Client: A glutamate stands out among the leucines and phenylalanines of this site. The target is a putative host cell surface-exposed lipoprotein with an Ltp-like helix-turn-helix domain, from the Terrabacteria group, and the binder is a nanobody.

Target sequence: MSAFSREGLIEQLEYEGFSAADATFAVDSITVDWNVQAAKSAQDYLEMSGFSRSGLIEQLVYEGFTPAQAEYGVAAAGL

Starting nanobody: EVQLVESGGGLVQAGGSLRLSCVASGINIALYVIAWYRQPPGNERDWVATIVLDLTKYADSVKGRFTVSRDNAKNTLYLQMNSLEPEDTATYYCWDQLSDIWGQGTLVTVSS

The two are predicted to dock like this:
């Protein structure tokens, strides 16, 4: 299972060989609900281990979600 | 719900060609990041190619031999495989990176 922040998806495309400019353009041109992605990421982490609310928010921000997206995702996962 | 269904696999002799299809439902394939992966027998899945918008990238092992294309009217992604080698033998999957949905796969066997 995986979920992507905006920055995480850009990095995935760069790993696949797209230039930074092309990866950024593509990610900003496709349809993504980043709050839904944050919720998926938070749920995945909670299935694997326990987190405090603040600890999980910090983890999602580390993965490249904005603080608002991380707060949304953690709340959607039940914390 | 998002579904991806691969088809077009089969047995082919080395040097031959095959075209795989990945039919999508629940998403507009033109607005998503779709990749082809393959899993050789007894091995892990390897990246083959990715398409996003009109941009494509290929693994070095398939460059010049494989081509990805998209038919938006049919919501279908294609993988044209030319100059096939026995090392291309694998189950081929399409993957929607955002939904993390994989198809069930289609087996390609390349005989010498």

How do they meet?

Consultant: All structures and outcomes here are computed, and none has been checked by experiment. Numbering is sequential along each chain, with no antibody scheme.

Your glutamate is the target's helical E16. It takes hydrogen bonds from the binder's T50 in CDR2 and Q97 in CDR3, and lies against framework W47. The binder's V52, L53, L55 and K57, all in CDR2, cover target G17, F18, D22, F25, A26 and S29. In CDR3, L98 rests on target L9 and V32.

Client: In the first round, is the binder substitution S99N predicted to be deleterious to binding?

Consultant: No, it is predicted to be neutral. S99 in CDR3 hydrogen-bonds to target K40 through its backbone, whereas asparagine only grazes that lysine, so the bond seems to matter little. The starting design remains the baseline, the best design so far, on which each substitution is made.

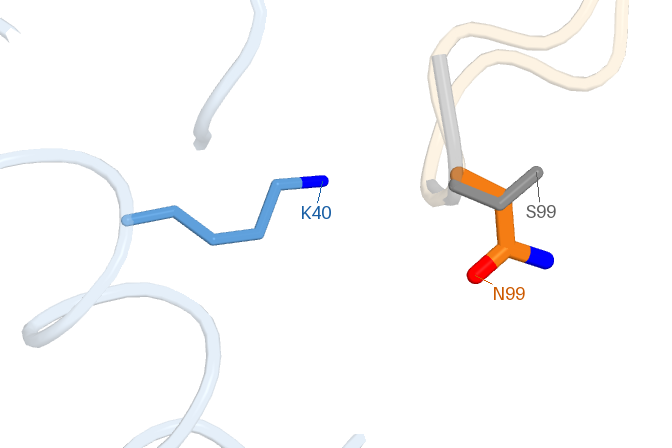
S99N beside target K40, with the old side chain gray, the new one orange and target residues blue. Here and below, any dashes link polar atoms that lie close in one sampled model; a bond that most other predictions lack is treated as absent in the text.

Client: Would you label V52F a gain, a loss or neutral?

Consultant: A predicted loss, so valine stays. It sits against target F18 and A26, and with phenylalanine there is no reliable placement of the binder. The ring may be too large for that space.

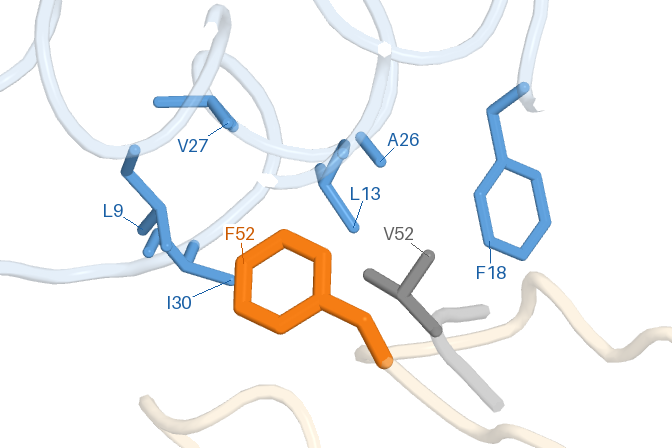
V52F among target L9, L13, F18, A26, V27 and I30.

Client: What happens to binding with V52I?

Consultant: It is expected to stay put. Isoleucine keeps target F18 and A26 and reaches I30, while the binder's L53 loses target F25. One extra carbon apparently fits without net benefit, and the baseline keeps valine.

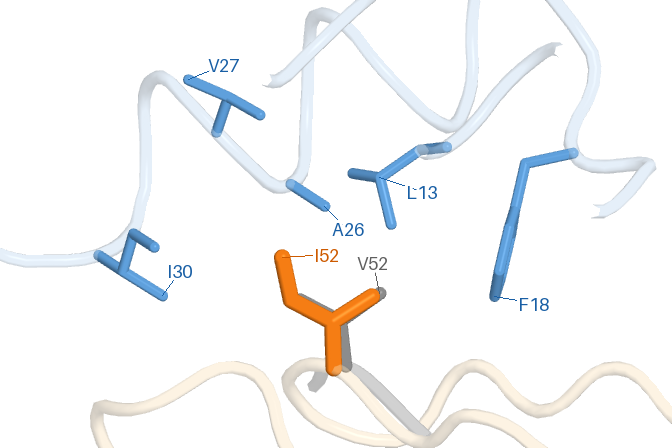
V52I among target L13, F18, A26, V27 and I30.

Client: Is T50A deleterious?

Consultant: Yes, by prediction, and it is dropped. Threonine hydrogen-bonds to target E16 and touches F18, while the alanine variant has no dependable pose. Removing the hydroxyl probably deprives the carboxylate of a partner.

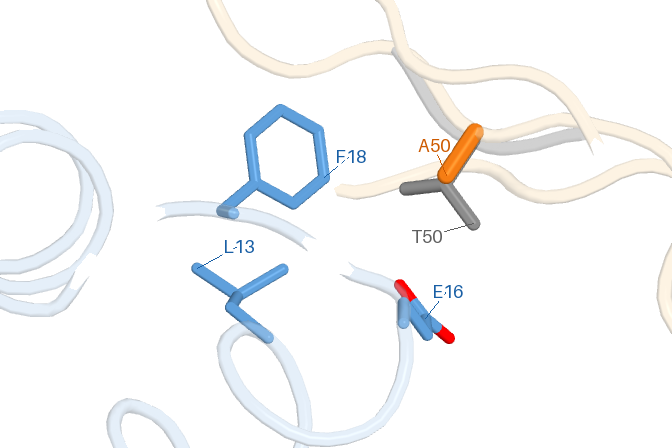
T50A with target L13, E16 and F18.

Client: Gain, loss or neutral for K57Q?

Consultant: A predicted gain, and it enters the baseline. Lysine lies on the target loop at G17 and F18, hydrogen-bonding to the G17 backbone. Glutamine lacks that bond in this model but touches E16 as well as both loop residues. A shorter, uncharged side chain may settle there more easily.

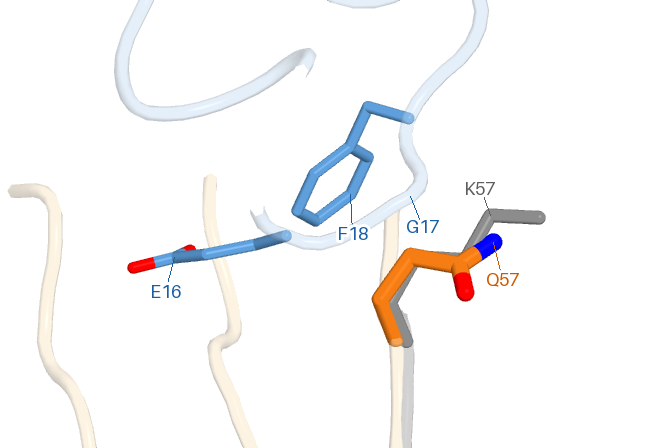
K57Q with target E16, G17 and F18.

Client: What does I34M do to binding?

Consultant: Predicted binding goes down, so isoleucine stays. Neither side chain at this CDR1 position keeps contact with the target, so the contacts do not explain the loss.

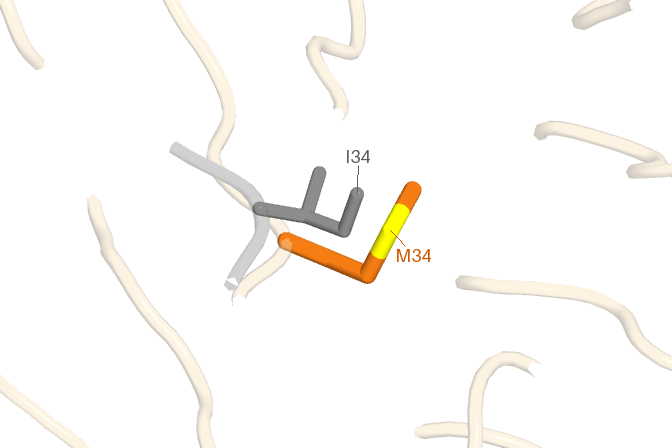
I34M, with no target residue near enough to draw.

Client: Does S99T do any harm?

Consultant: No, it is modelled as neutral. In the current baseline serine only brushes target K40, and threonine makes no lasting contact, so there seems little to lose. Serine is retained.

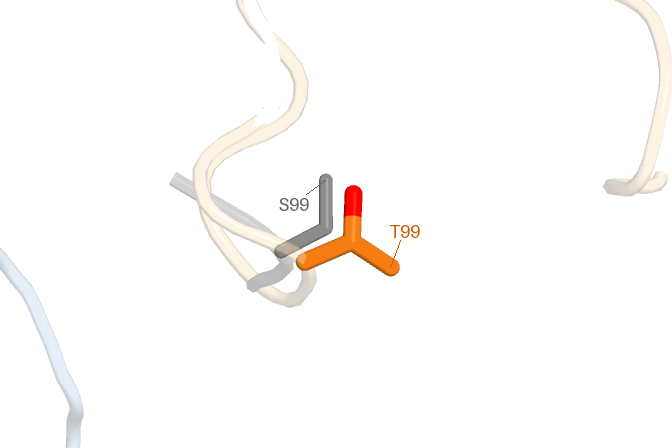
S99T, with no target residue within drawing range.

Client: How would you label Q57F?

Consultant: A large predicted loss. Glutamine lies along target E16, G17 and F18, whereas the phenylalanine variant cannot be placed with confidence. A rigid, nonpolar ring may suit the loop's exposed backbone poorly. Glutamine stays.

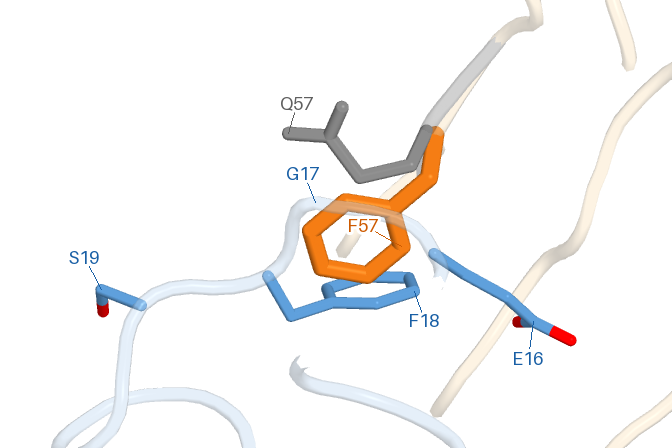
Q57F laid onto the earlier design's pose, with target E16, G17, F18 and S19.

Client: What happens to binding with L31N?

Consultant: It is predicted to go up, giving a new baseline. Leucine in CDR1 skims target I30, and asparagine skims both I30 and T31. Such light contacts explain little, though a polar amide may suit this edge of the interface better.

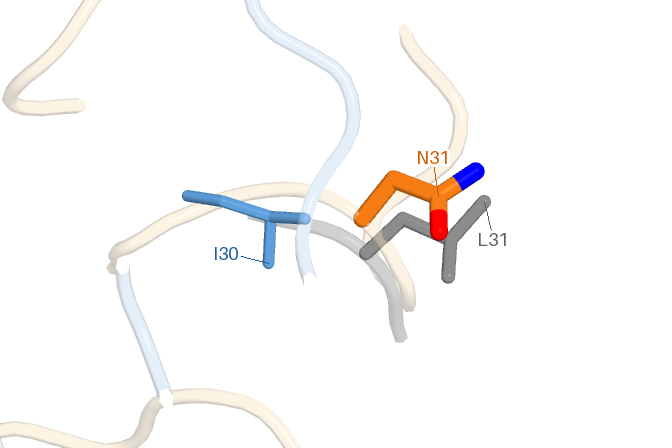
L31N beside target I30.

Client: Is T50L deleterious?

Consultant: Yes, severely so in the prediction. Threonine's hydrogen bond to target E16 and its packing on F18 give way to an uncertain pose. Like alanine, leucine has no hydroxyl for the glutamate, and its bulk may add crowding. The baseline keeps T50.

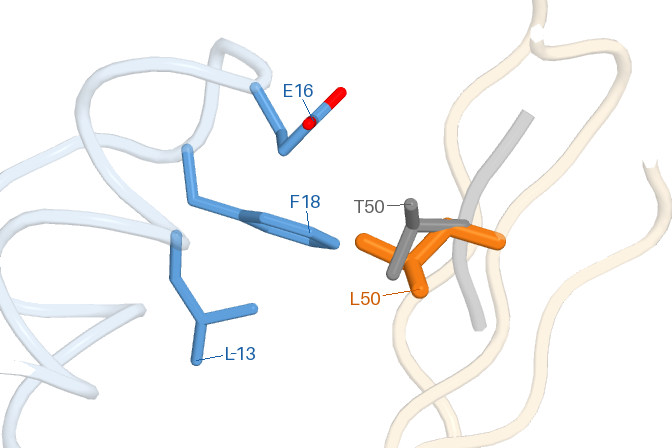
T50L with target L13, E16 and F18.

Client: Is L98F a gain, a loss or neutral?

Consultant: A large computed loss, so it is set aside. Phenylalanine keeps leucine's contacts with target L9 and V32 and adds packing on I30 and Q37, while its backbone hydrogen bond moves from Q37 to K40. Meanwhile target E16 loses its bond from binder Q97 and its packing against T50. The ring may gain its contacts by shifting the surrounding interface.

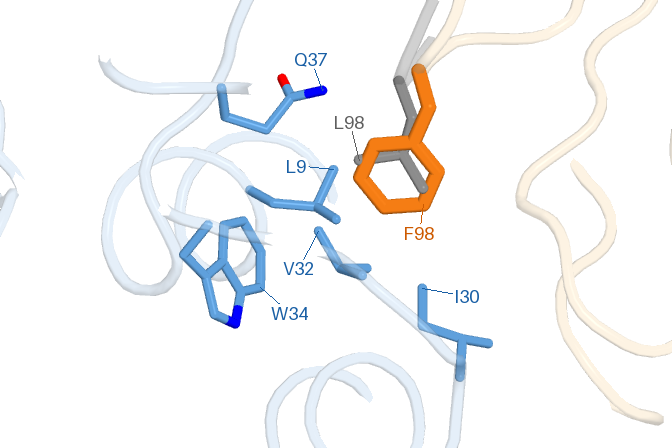
L98F among target L9, I30, V32, W34 and Q37.

Client: Where does binding go with D100L?

Consultant: Up, by prediction, and the substitution is carried forward. Aspartate in CDR3 hardly reaches target M1, S2 and K40. Leucine settles on M1, S2 and A3, and the binder's W95 now meets M1 too. The start of the target chain seems to welcome a nonpolar neighbour, and removing a negative charge near target D44 may also help.

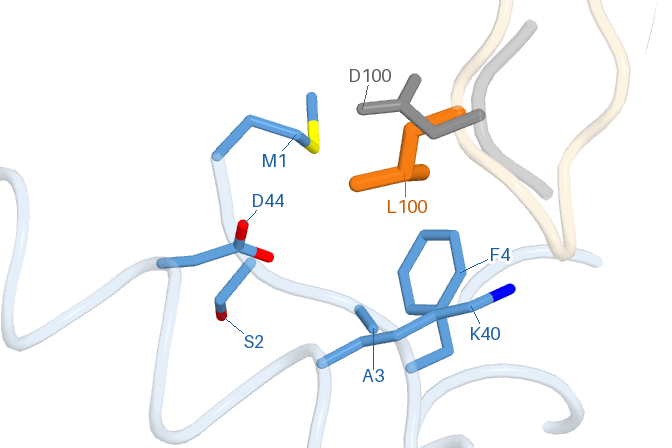
D100L with target M1, S2, A3, F4, K40 and D44.

Client: Would L53F be deleterious?

Consultant: Yes, it is predicted to be, so leucine stays. Leucine spans target F25, A26 and S29 on a helix, plus I30 just beyond. Phenylalanine loses F25, and elsewhere binder L98 gains target I30 while W95 loses M1. A flat ring may follow this helix less well than a branched chain.

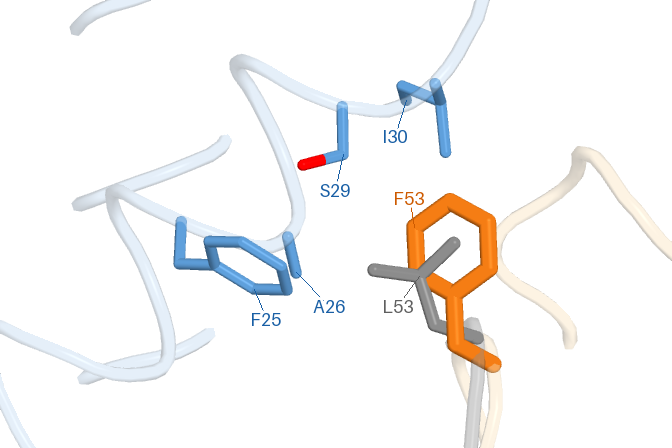
L53F with target F25, A26, S29 and I30.

Client: Which label fits L98I?

Consultant: Neutral, as modelled. Both isomers rest on target V32. Isoleucine adds a backbone hydrogen bond to target Q37, and binder L100 picks up target F4, without overall benefit. Similar size probably makes the swap tolerable. The baseline keeps leucine.

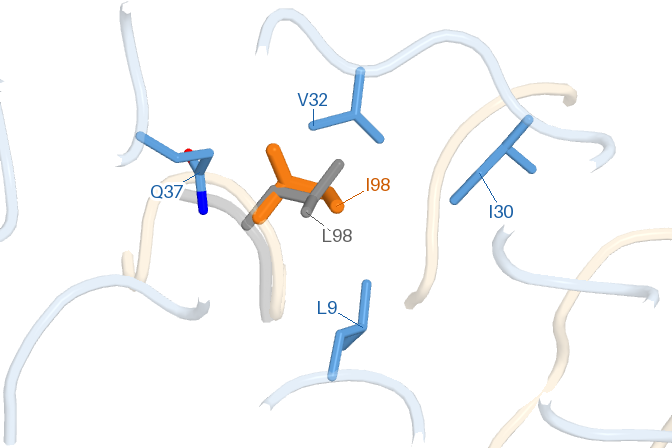
L98I with target L9, I30, V32 and Q37.

Client: What happens to binding with N31R?

Consultant: It is expected to fall sharply. In the current baseline, asparagine lies against target I30 and T31 and hydrogen-bonds to the T31 backbone. Arginine bonds to the backbone of target S29 instead, holding T31 through a main-chain bond. Binder V33 and Q57 gain packing, but T50, L53 and W95 lose it on target E16, I30 and F4, respectively. The long, charged side chain may unsettle the wider fit, and asparagine stays.

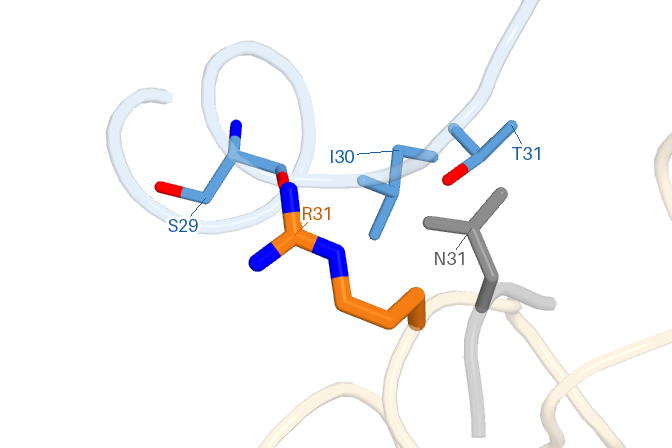
N31R with target S29, I30 and T31.

Client: Is Q97M deleterious?

Consultant: No, it is predicted to be advantageous, and it joins the baseline. Methionine gives up glutamine's hydrogen bond to target E16 and lies against F4 and Q12. Binder T50 loses its packing on E16 but keeps its hydrogen bond, and W95 leaves target M1 and F4. The fit of a flexible, nonpolar side chain apparently outweighs those losses.

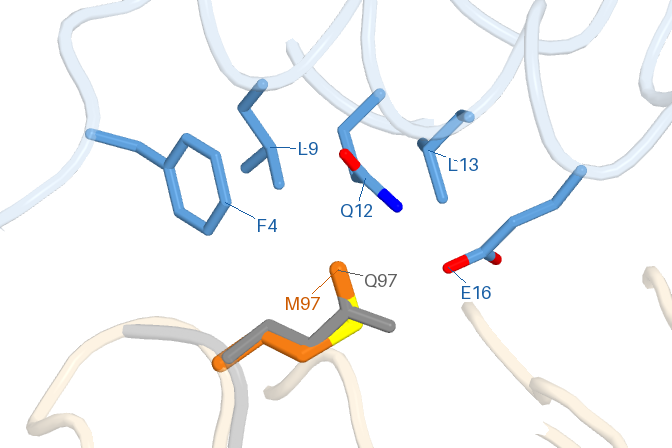
Q97M among target F4, L9, Q12, L13 and E16.

Client: Which design is best overall?

Consultant: The one carrying L31N, K57Q, Q97M and D100L. It is predicted to be far better than the start, with a confidently modelled interface.

Final nanobody: EVQLVESGGGLVQAGGSLRLSCVASGINIANYVIAWYRQPPGNERDWVATIVLDLTQYADSVKGRFTVSRDNAKNTLYLQMNSLEPEDTATYYCWDMLSLIWGQGTLVTVSS

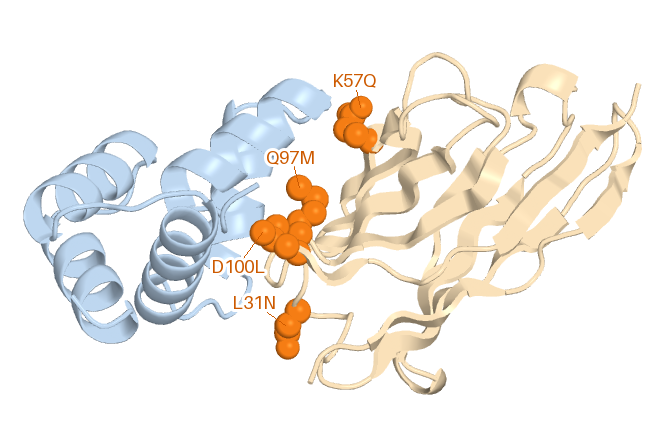
The whole final complex, with the target pale blue, the binder pale orange and side chains that differ from the start as orange spheres.

Client: So what does this target want from a binder?

Consultant: The predictions favor an interface carried by CDR2 and CDR3, with mostly aliphatic packing around a few polar contacts. Target E16 is served by the small hydrogen-bond donor T50, with W47 alongside. Binder V52, L53 and L55 cover target F18 and the neighbouring helix. In CDR3, the favored side chains are nonpolar: M97 against target F4 and Q12, leucine or isoleucine at 98 against V32, and L100 against M1 to A3.

Neutral amides are favored at binder positions 31 and 57, beside target loop backbone, and in the final model Q57 does hydrogen-bond to target G17. Position 99 is indifferent among the small polar residues tried. The predictions argue against phenylalanine at 52, 53, 57 or 98, arginine at 31, methionine at 34, and trading T50 for alanine or leucine.